User: The target is a MarR family winged helix-turn-helix transcriptional regulator from an unclassified Chitinophaga, possibly one domain of it: MEKGIDLTPDMYFILRHLWGEQDGCRQQELADKTDKDKASLTKLIDNLEKRVLVRRSVDGEDRRSKRVWLTNDGKNLKQIVYPLALQVVETAEAGVNKEDILRVKETLDQLVSNLRRG

The starting design is a 73-residue minibinder: MSKKEKKEKRKEARKVLKEYIKYVKEAKKKGKMDDEQALIILILAMYLADAISGGEDPDEIYEFAFEVALALQ

Folding the sequences together gives this model.
């Protein structure tokens, strides 16, 4: 059994938006920002609530909608998981200047774009 | 890029990354791939996924990076 972080990548993706600018936003706004349909997002939020990482409340301005909030545990989890993602990128880019990294990314973007047009 | 196009590209990118993670995990389990090869493949898959997703969000690569980090645990 895995003994590390109990998060799926989809749950991490939702948390990343909440750690940014989306804490306390309406659930529909979060669905738009994360490009999830309503059912998929609801399931992910249910899973995060079970882990006591988020909570939901009725929106004060529109009682038919809900807002999604980080709990204190959800806020603190950022300090544990953000370094893991950062370390992967830093490991990959070690010793390579940022101009070269940008050029590689731009070239990959162009290659992908070329293949989609063909 | 429209919201619909961005959503479809992100979905494609995550699917591609998940397939590389699955392949790497299976190859390691069979003894056909070592830790260094797995790291190289997954790191490159992360950049490929970012390019497939359209590359408009400079922070999006970090969600792919987290997925790779989980796979490497």

How does it sit?

Expert: Every structure and outcome here is a computational prediction, and none comes from an assay. The binder's helices 2 and 3 cover a largely hydrophobic surface. Its I43, M46, Y47, Y62 and A65 gather around target V88 and V89, while F66 meets target L7, Y12 and V81. Binder helix 1 adds salt bridges, from E12 to target R116 and from R14 to target D10.

User: The first round edits the binder with R14Y and A65L. Does this outperform the starting design?

Expert: No, it is predicted to underperform badly, with no reliable placement on the target. Tyrosine gives up the charge that pairs with target D10, and leucine may crowd target A85 and V88, where alanine fits. This round cannot separate the two.

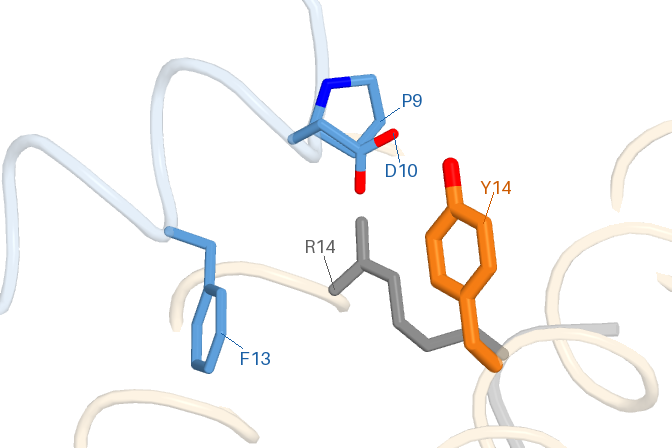
R14Y is overlaid on the earlier pose near target P9, D10 and F13, with the old side chain gray, the new orange and target residues blue. Here and below, any dashes link polar atoms that lie close in one sampled model; the text follows the consensus of the predictions, so the two can differ.

User: Are K7N, K9R and I61F together better, worse or the same?

Expert: Better, by prediction. On helix 3, I61 only grazes target K105, whereas F61 lies against both K105 and V89, plausibly extending the hydrophobic interface. N7 and R9 keep their predecessors' contacts with target D35 and R116, and binder D59 reaches target R16. No edit is isolated, and all three carry forward into the parent sequence, the best design so far.

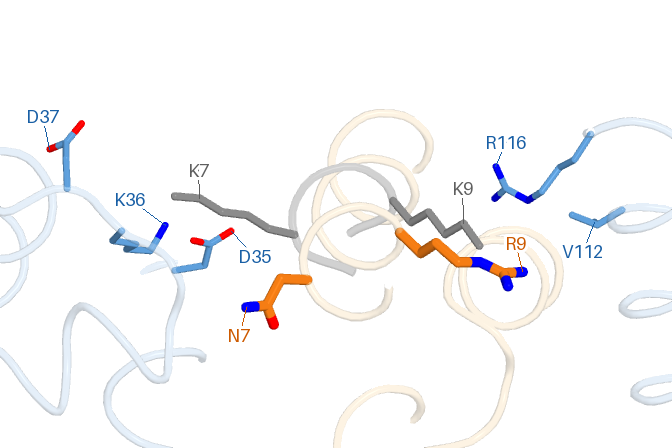
K9R and K7N are shown with target D35, K36, V112 and R116.

User: Should N7K, I43V and E63F be considered a downgrade?

Expert: No, a predicted lateral move, so the parent sequence stays. F63 adds target R16 to the Y12 and F13 that glutamate touches, but the shorter V43 only skims target V88 and A92. K7 trades target D35 for a hydrogen bond to the D32 backbone. Gains and losses may cancel.

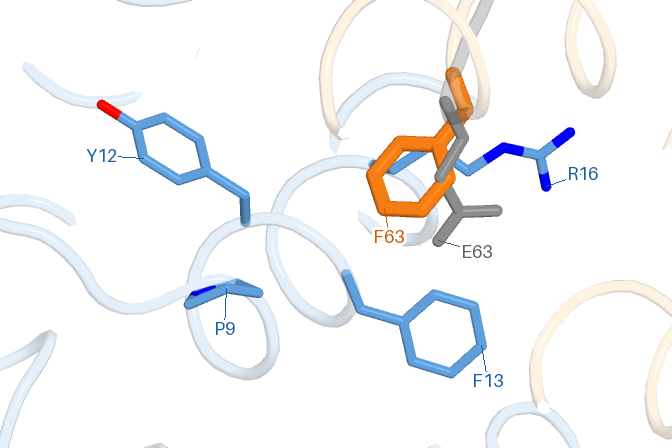
E63F is shown with target P9, Y12, F13 and R16.

User: Are A51D, Y62F and E67D an improvement?

Expert: No, a large predicted step backward, without a dependable pose. A51 on helix 2 rests against target L108, where burying a charge could be costly. Position 62 also loses its hydroxyl near target A85, L86 and V89, and position 67 shortens beside target P9, so the cause is uncertain.

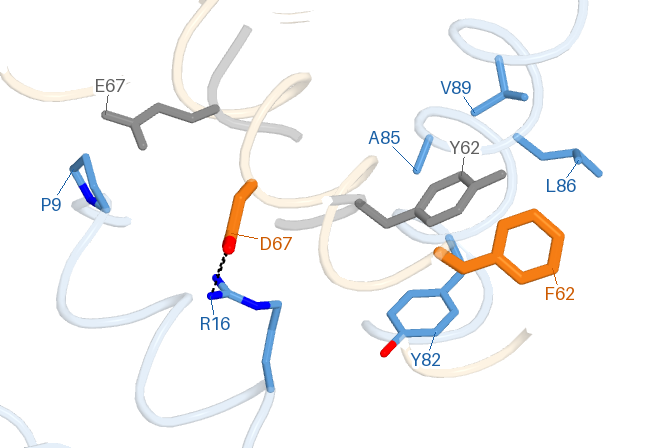
Y62F and E67D are shown with target P9, A85, L86 and V89.

User: What affinity change is expected for I52Q, F61W and Y62L?

Expert: A predicted decrease. W61 keeps target V89 and K105, but L62 retains only target L86, losing A85 and V89. Q52 lacks the backbone hydrogen bond to target R116. The binder's E12 and R14 salt bridges also go, although R9 gains one to target D109. Leucine may cover this patch less well than a ring.

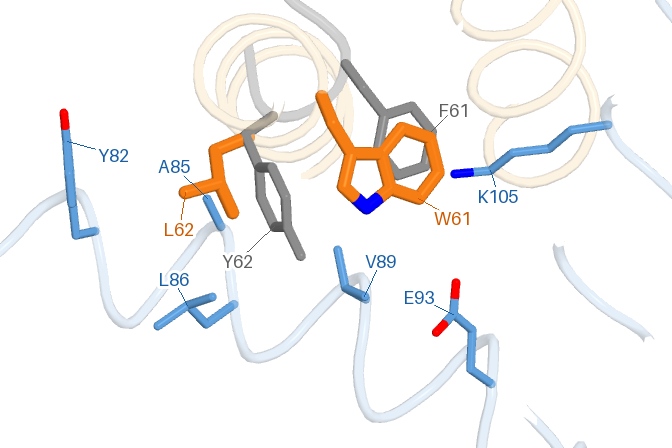
Y62L and F61W are shown with target A85, L86, V89 and K105.

User: Does the variant with K18E, F61L and L70V outperform the parent sequence?

Expert: No, it underperforms in the predictions. L61 loses target V89 and merely brushes E93 and K105, and binder M46 also leaves V89. Position 18 has no stable contact either way, and V70 loses a faint touch on target L7. Thinner packing around V89 is a plausible cause.

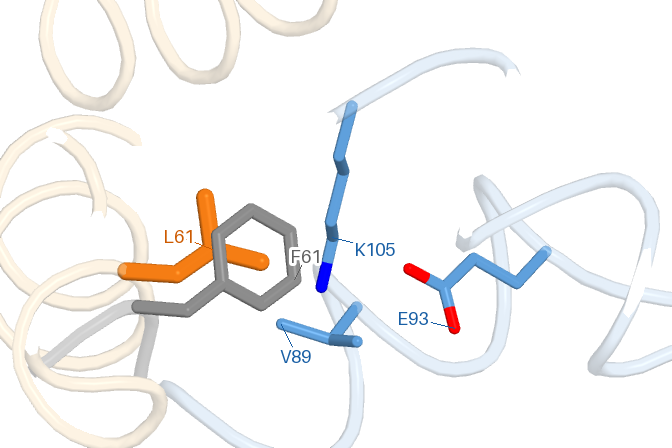
F61L is shown with target V89, E93 and K105.

User: Is K18L with M46F better, worse or the same?

Expert: Much worse, as modelled. L18 gains target P9, but on helix 2, where M46 nestles against target V88 and V89, F46 just grazes V89. Binder D59 and E67 also lose target R16 and P9. A rigid ring may fit poorly where flexible methionine can adapt.

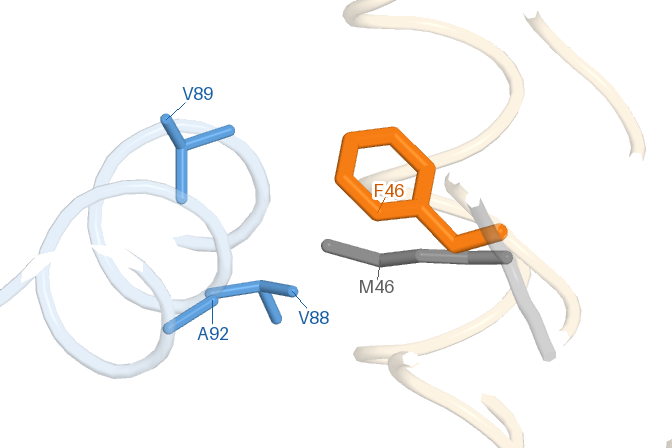
M46F is shown with target V88, V89 and A92.

User: Would E63R, A65F and E67N count as a downgrade?

Expert: Yes, a severe predicted downgrade, with no convincing pose. Phenylalanine may be too bulky against target A85 and V88. Position 63, which touches target Y12 and F13, turns positive near target R16, and position 67 loses length and charge beside target P9. Any could contribute.

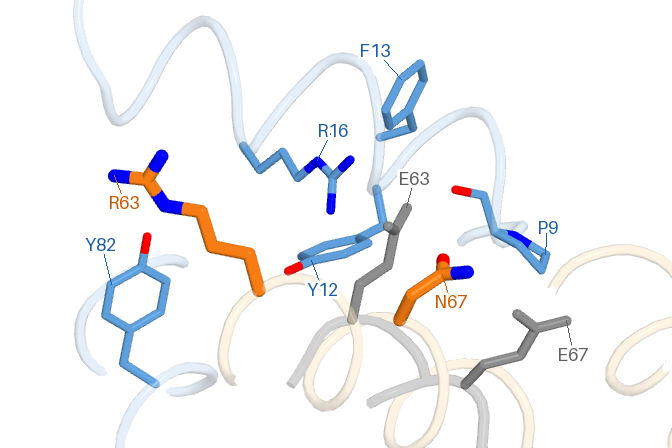
E63R and E67N are shown with target P9, Y12, F13 and R16.

User: Is R14M with A51M an improvement?

Expert: No, a computed step backward. M14 swaps the salt bridge to target D10 for contact with P9. M51 still touches target L108, but along helix 2, binder M46 loses target V89, Y47 loses target A92, and I52 loses its hydrogen bond to target R116. The longer side chain may nudge that helix away.

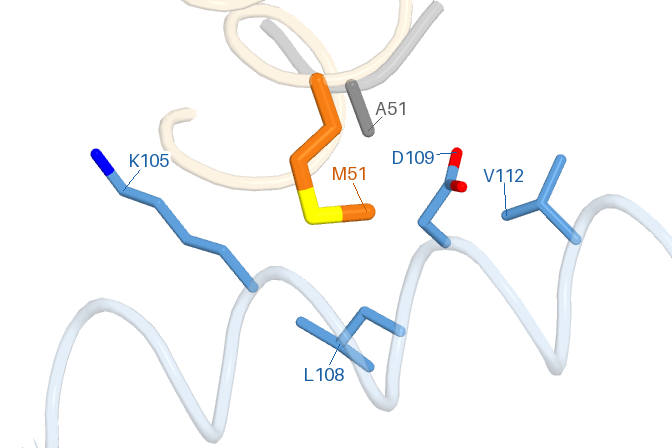
A51M is shown with target K105, L108, D109 and V112.

User: How is affinity expected to change with N7I, G54Y and D59L?

Expert: A large decrease is predicted, and no trustworthy pose emerges. The binder loses a polar residue beside target D35 and a negative charge beside target R16. Its loop glycine near target D109 may also permit a turn that tyrosine resists. These possibilities remain unresolved.

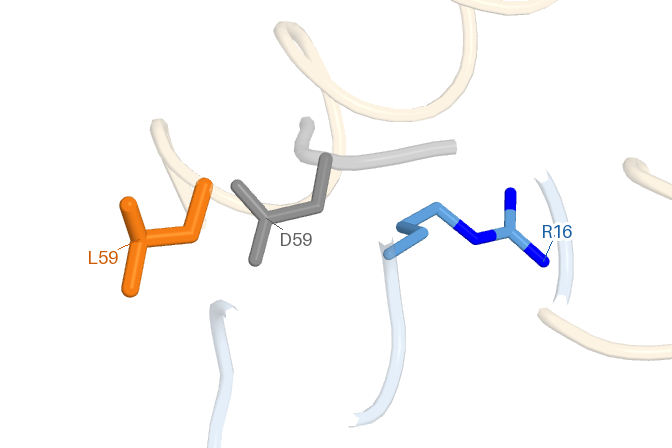
D59L is shown with target R16.

User: Does R14Y with Q73E outperform the parent sequence?

Expert: No, they are predicted to perform alike, and neither edit is kept. Y14 leans on target P9 and gives up D10, which binder R10 now pairs with. Terminal position 73 stays marginal, brushing target M1 instead of K3 and L84. The R14 salt bridge thus looks replaceable, which points toward A65L as the trouble in the first round.

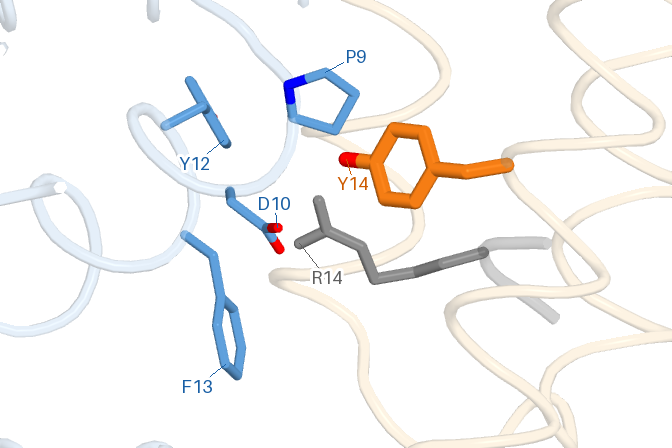
R14Y is shown with target P9, D10, Y12 and F13.

User: Is A51Y with F61M better, worse or the same?

Expert: Far worse, by prediction. Y51 reaches beyond target L108 to V112 and hydrogen-bonds to D109, yet M61 loses both target V89 and K105. Binder M46 also leaves target V89, and the E12 salt bridge to target R116 breaks. New contacts at one position may come at the cost of the wider fit.

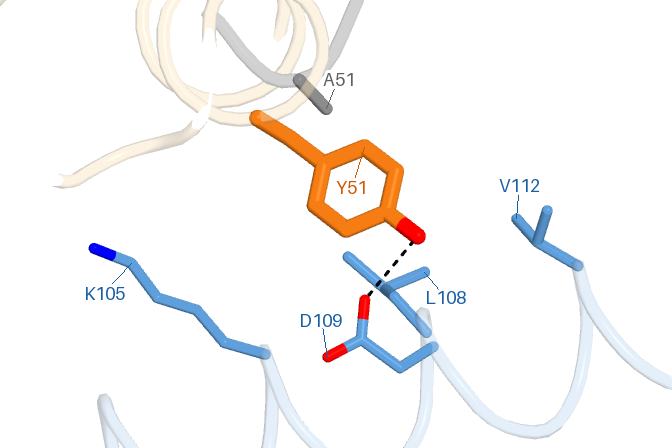
A51Y is shown with target K105, L108, D109 and V112.

User: Is L17M with E63M a downgrade?

Expert: No, a predicted upgrade, and both edits join the parent sequence. Position 17 has no lasting target contact before or after. M63 sits against target P9 and F13, where glutamate touches Y12 and F13, and an uncharged, flexible chain plausibly suits those nonpolar rings. Binder D59, Y62 and F66 also gain target H17, R16 and I5, respectively. An indirect contribution from M17 remains possible.

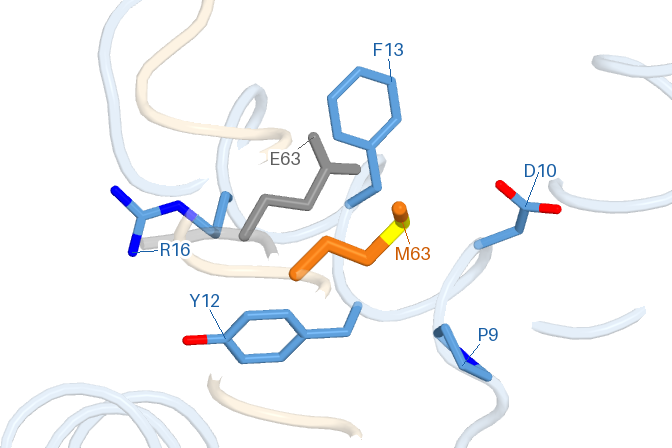
E63M is shown with target P9, Y12, F13 and R16.

User: Do R10K, F61Y and A65I improve on that?

Expert: No, they are a major step backward in the predictions. K10 loses arginine's hydrogen bond to the target T34 backbone. Y61 hydrogen-bonds to target K105 but leaves V89. I65 keeps target A85 and shifts from V88 to V89, while binder I43 and M46 also lose V88. Extra bulk at 65 may again disturb the close fit.

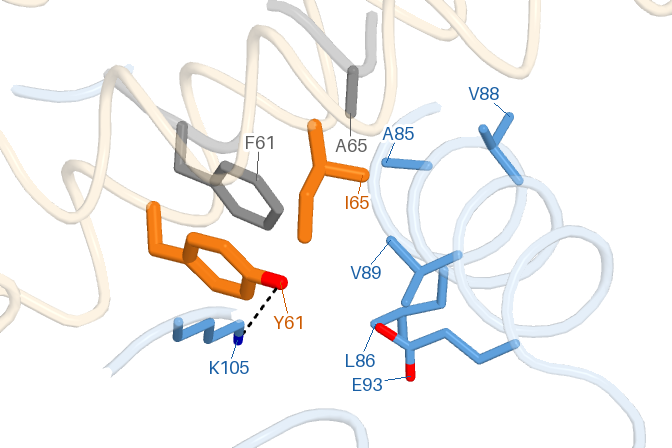
A65I and F61Y are shown with target A85, V88, V89 and K105.

User: What is the expected affinity change for R9N, E12I and A51V?

Expert: A steep predicted decrease, with a shifted pose. N9 replaces a like-charge pairing with a hydrogen bond to target R116, but I12 forfeits the salt bridge there. V51 adds target K105 and D109 to L108, while binder I43 and Y47 lose target V88 and A92. Even valine may displace helix 2, though the lost charge could matter too.

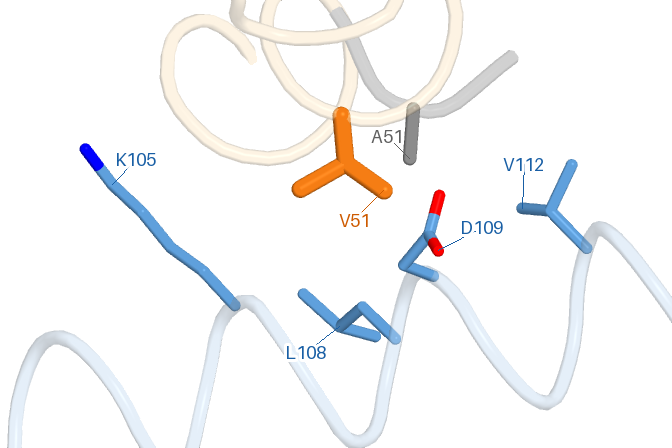
A51V is shown with target K105, L108, D109 and V112.

User: Does the variant with I40V, I43V and E60L outperform the parent sequence?

Expert: Yes, it is predicted to outperform, and all three edits are kept. E60 only skims target F13, whereas L60 settles against it, plausibly adding hydrophobic burial beside binder M63. Position 40 stays out of steady contact, and V43 loosens its hold on target V88 and A92. Binder F66 gains target P9 but loses I5 and V81, and I52 loses its hydrogen bond to target R116. The contacts only partly explain the gain.

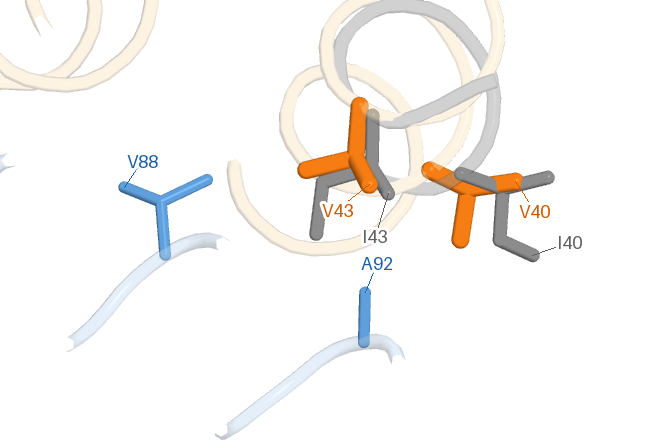
I43V and I40V are shown with target V88 and A92.

User: Which design is best overall?

Expert: This last one, carrying K7N, K9R, L17M, I40V, I43V, E60L, I61F and E63M. It is predicted to bind far better than the start, with a confidently modelled interface. Its sequence is: MSKKEKNERRKEARKVMKEYIKYVKEAKKKGKMDDEQALVILVLAMYLADAISGGEDPDLFYMFAFEVALALQ

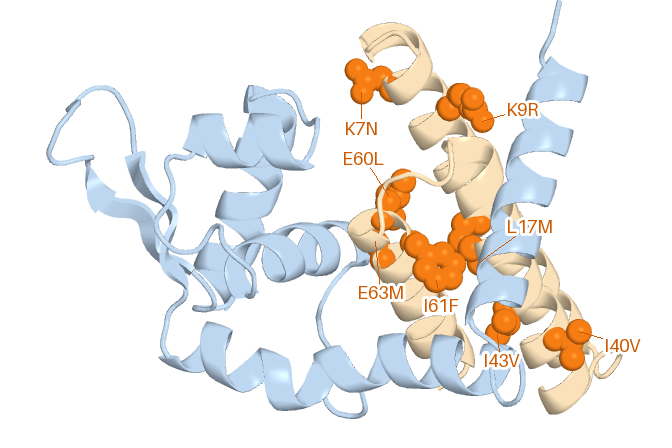
The final complex shows the target in pale blue, the binder in pale orange and side chains that differ from the start as orange spheres.

User: What does this target want from a binder?

Expert: The predictions favor close hydrophobic packing from helices 2 and 3, although edits always come in groups, so individual preferences are inferences. Around target A85, V88, V89 and A92, they favor flexible M46, aromatic Y47, F61 and Y62, and small A65. Against target L108, they favor small A51. On the patch formed by target L7, P9, Y12 and F13, they favor nonpolar L60, M63 and F66.

At the edges, the best design pairs opposite charges: binder E12 with target R116, D59 with target R16, R10 with target D35, and R14 with target D10, though that last pair appears replaceable.

The predictions argue against enlarging binder positions 51 and 65, putting a rigid ring at 46, or replacing F61 or Y62, since every variant that does so fares worse. Above all, they disfavor new contacts that come at the expense of packing on target V88 and V89.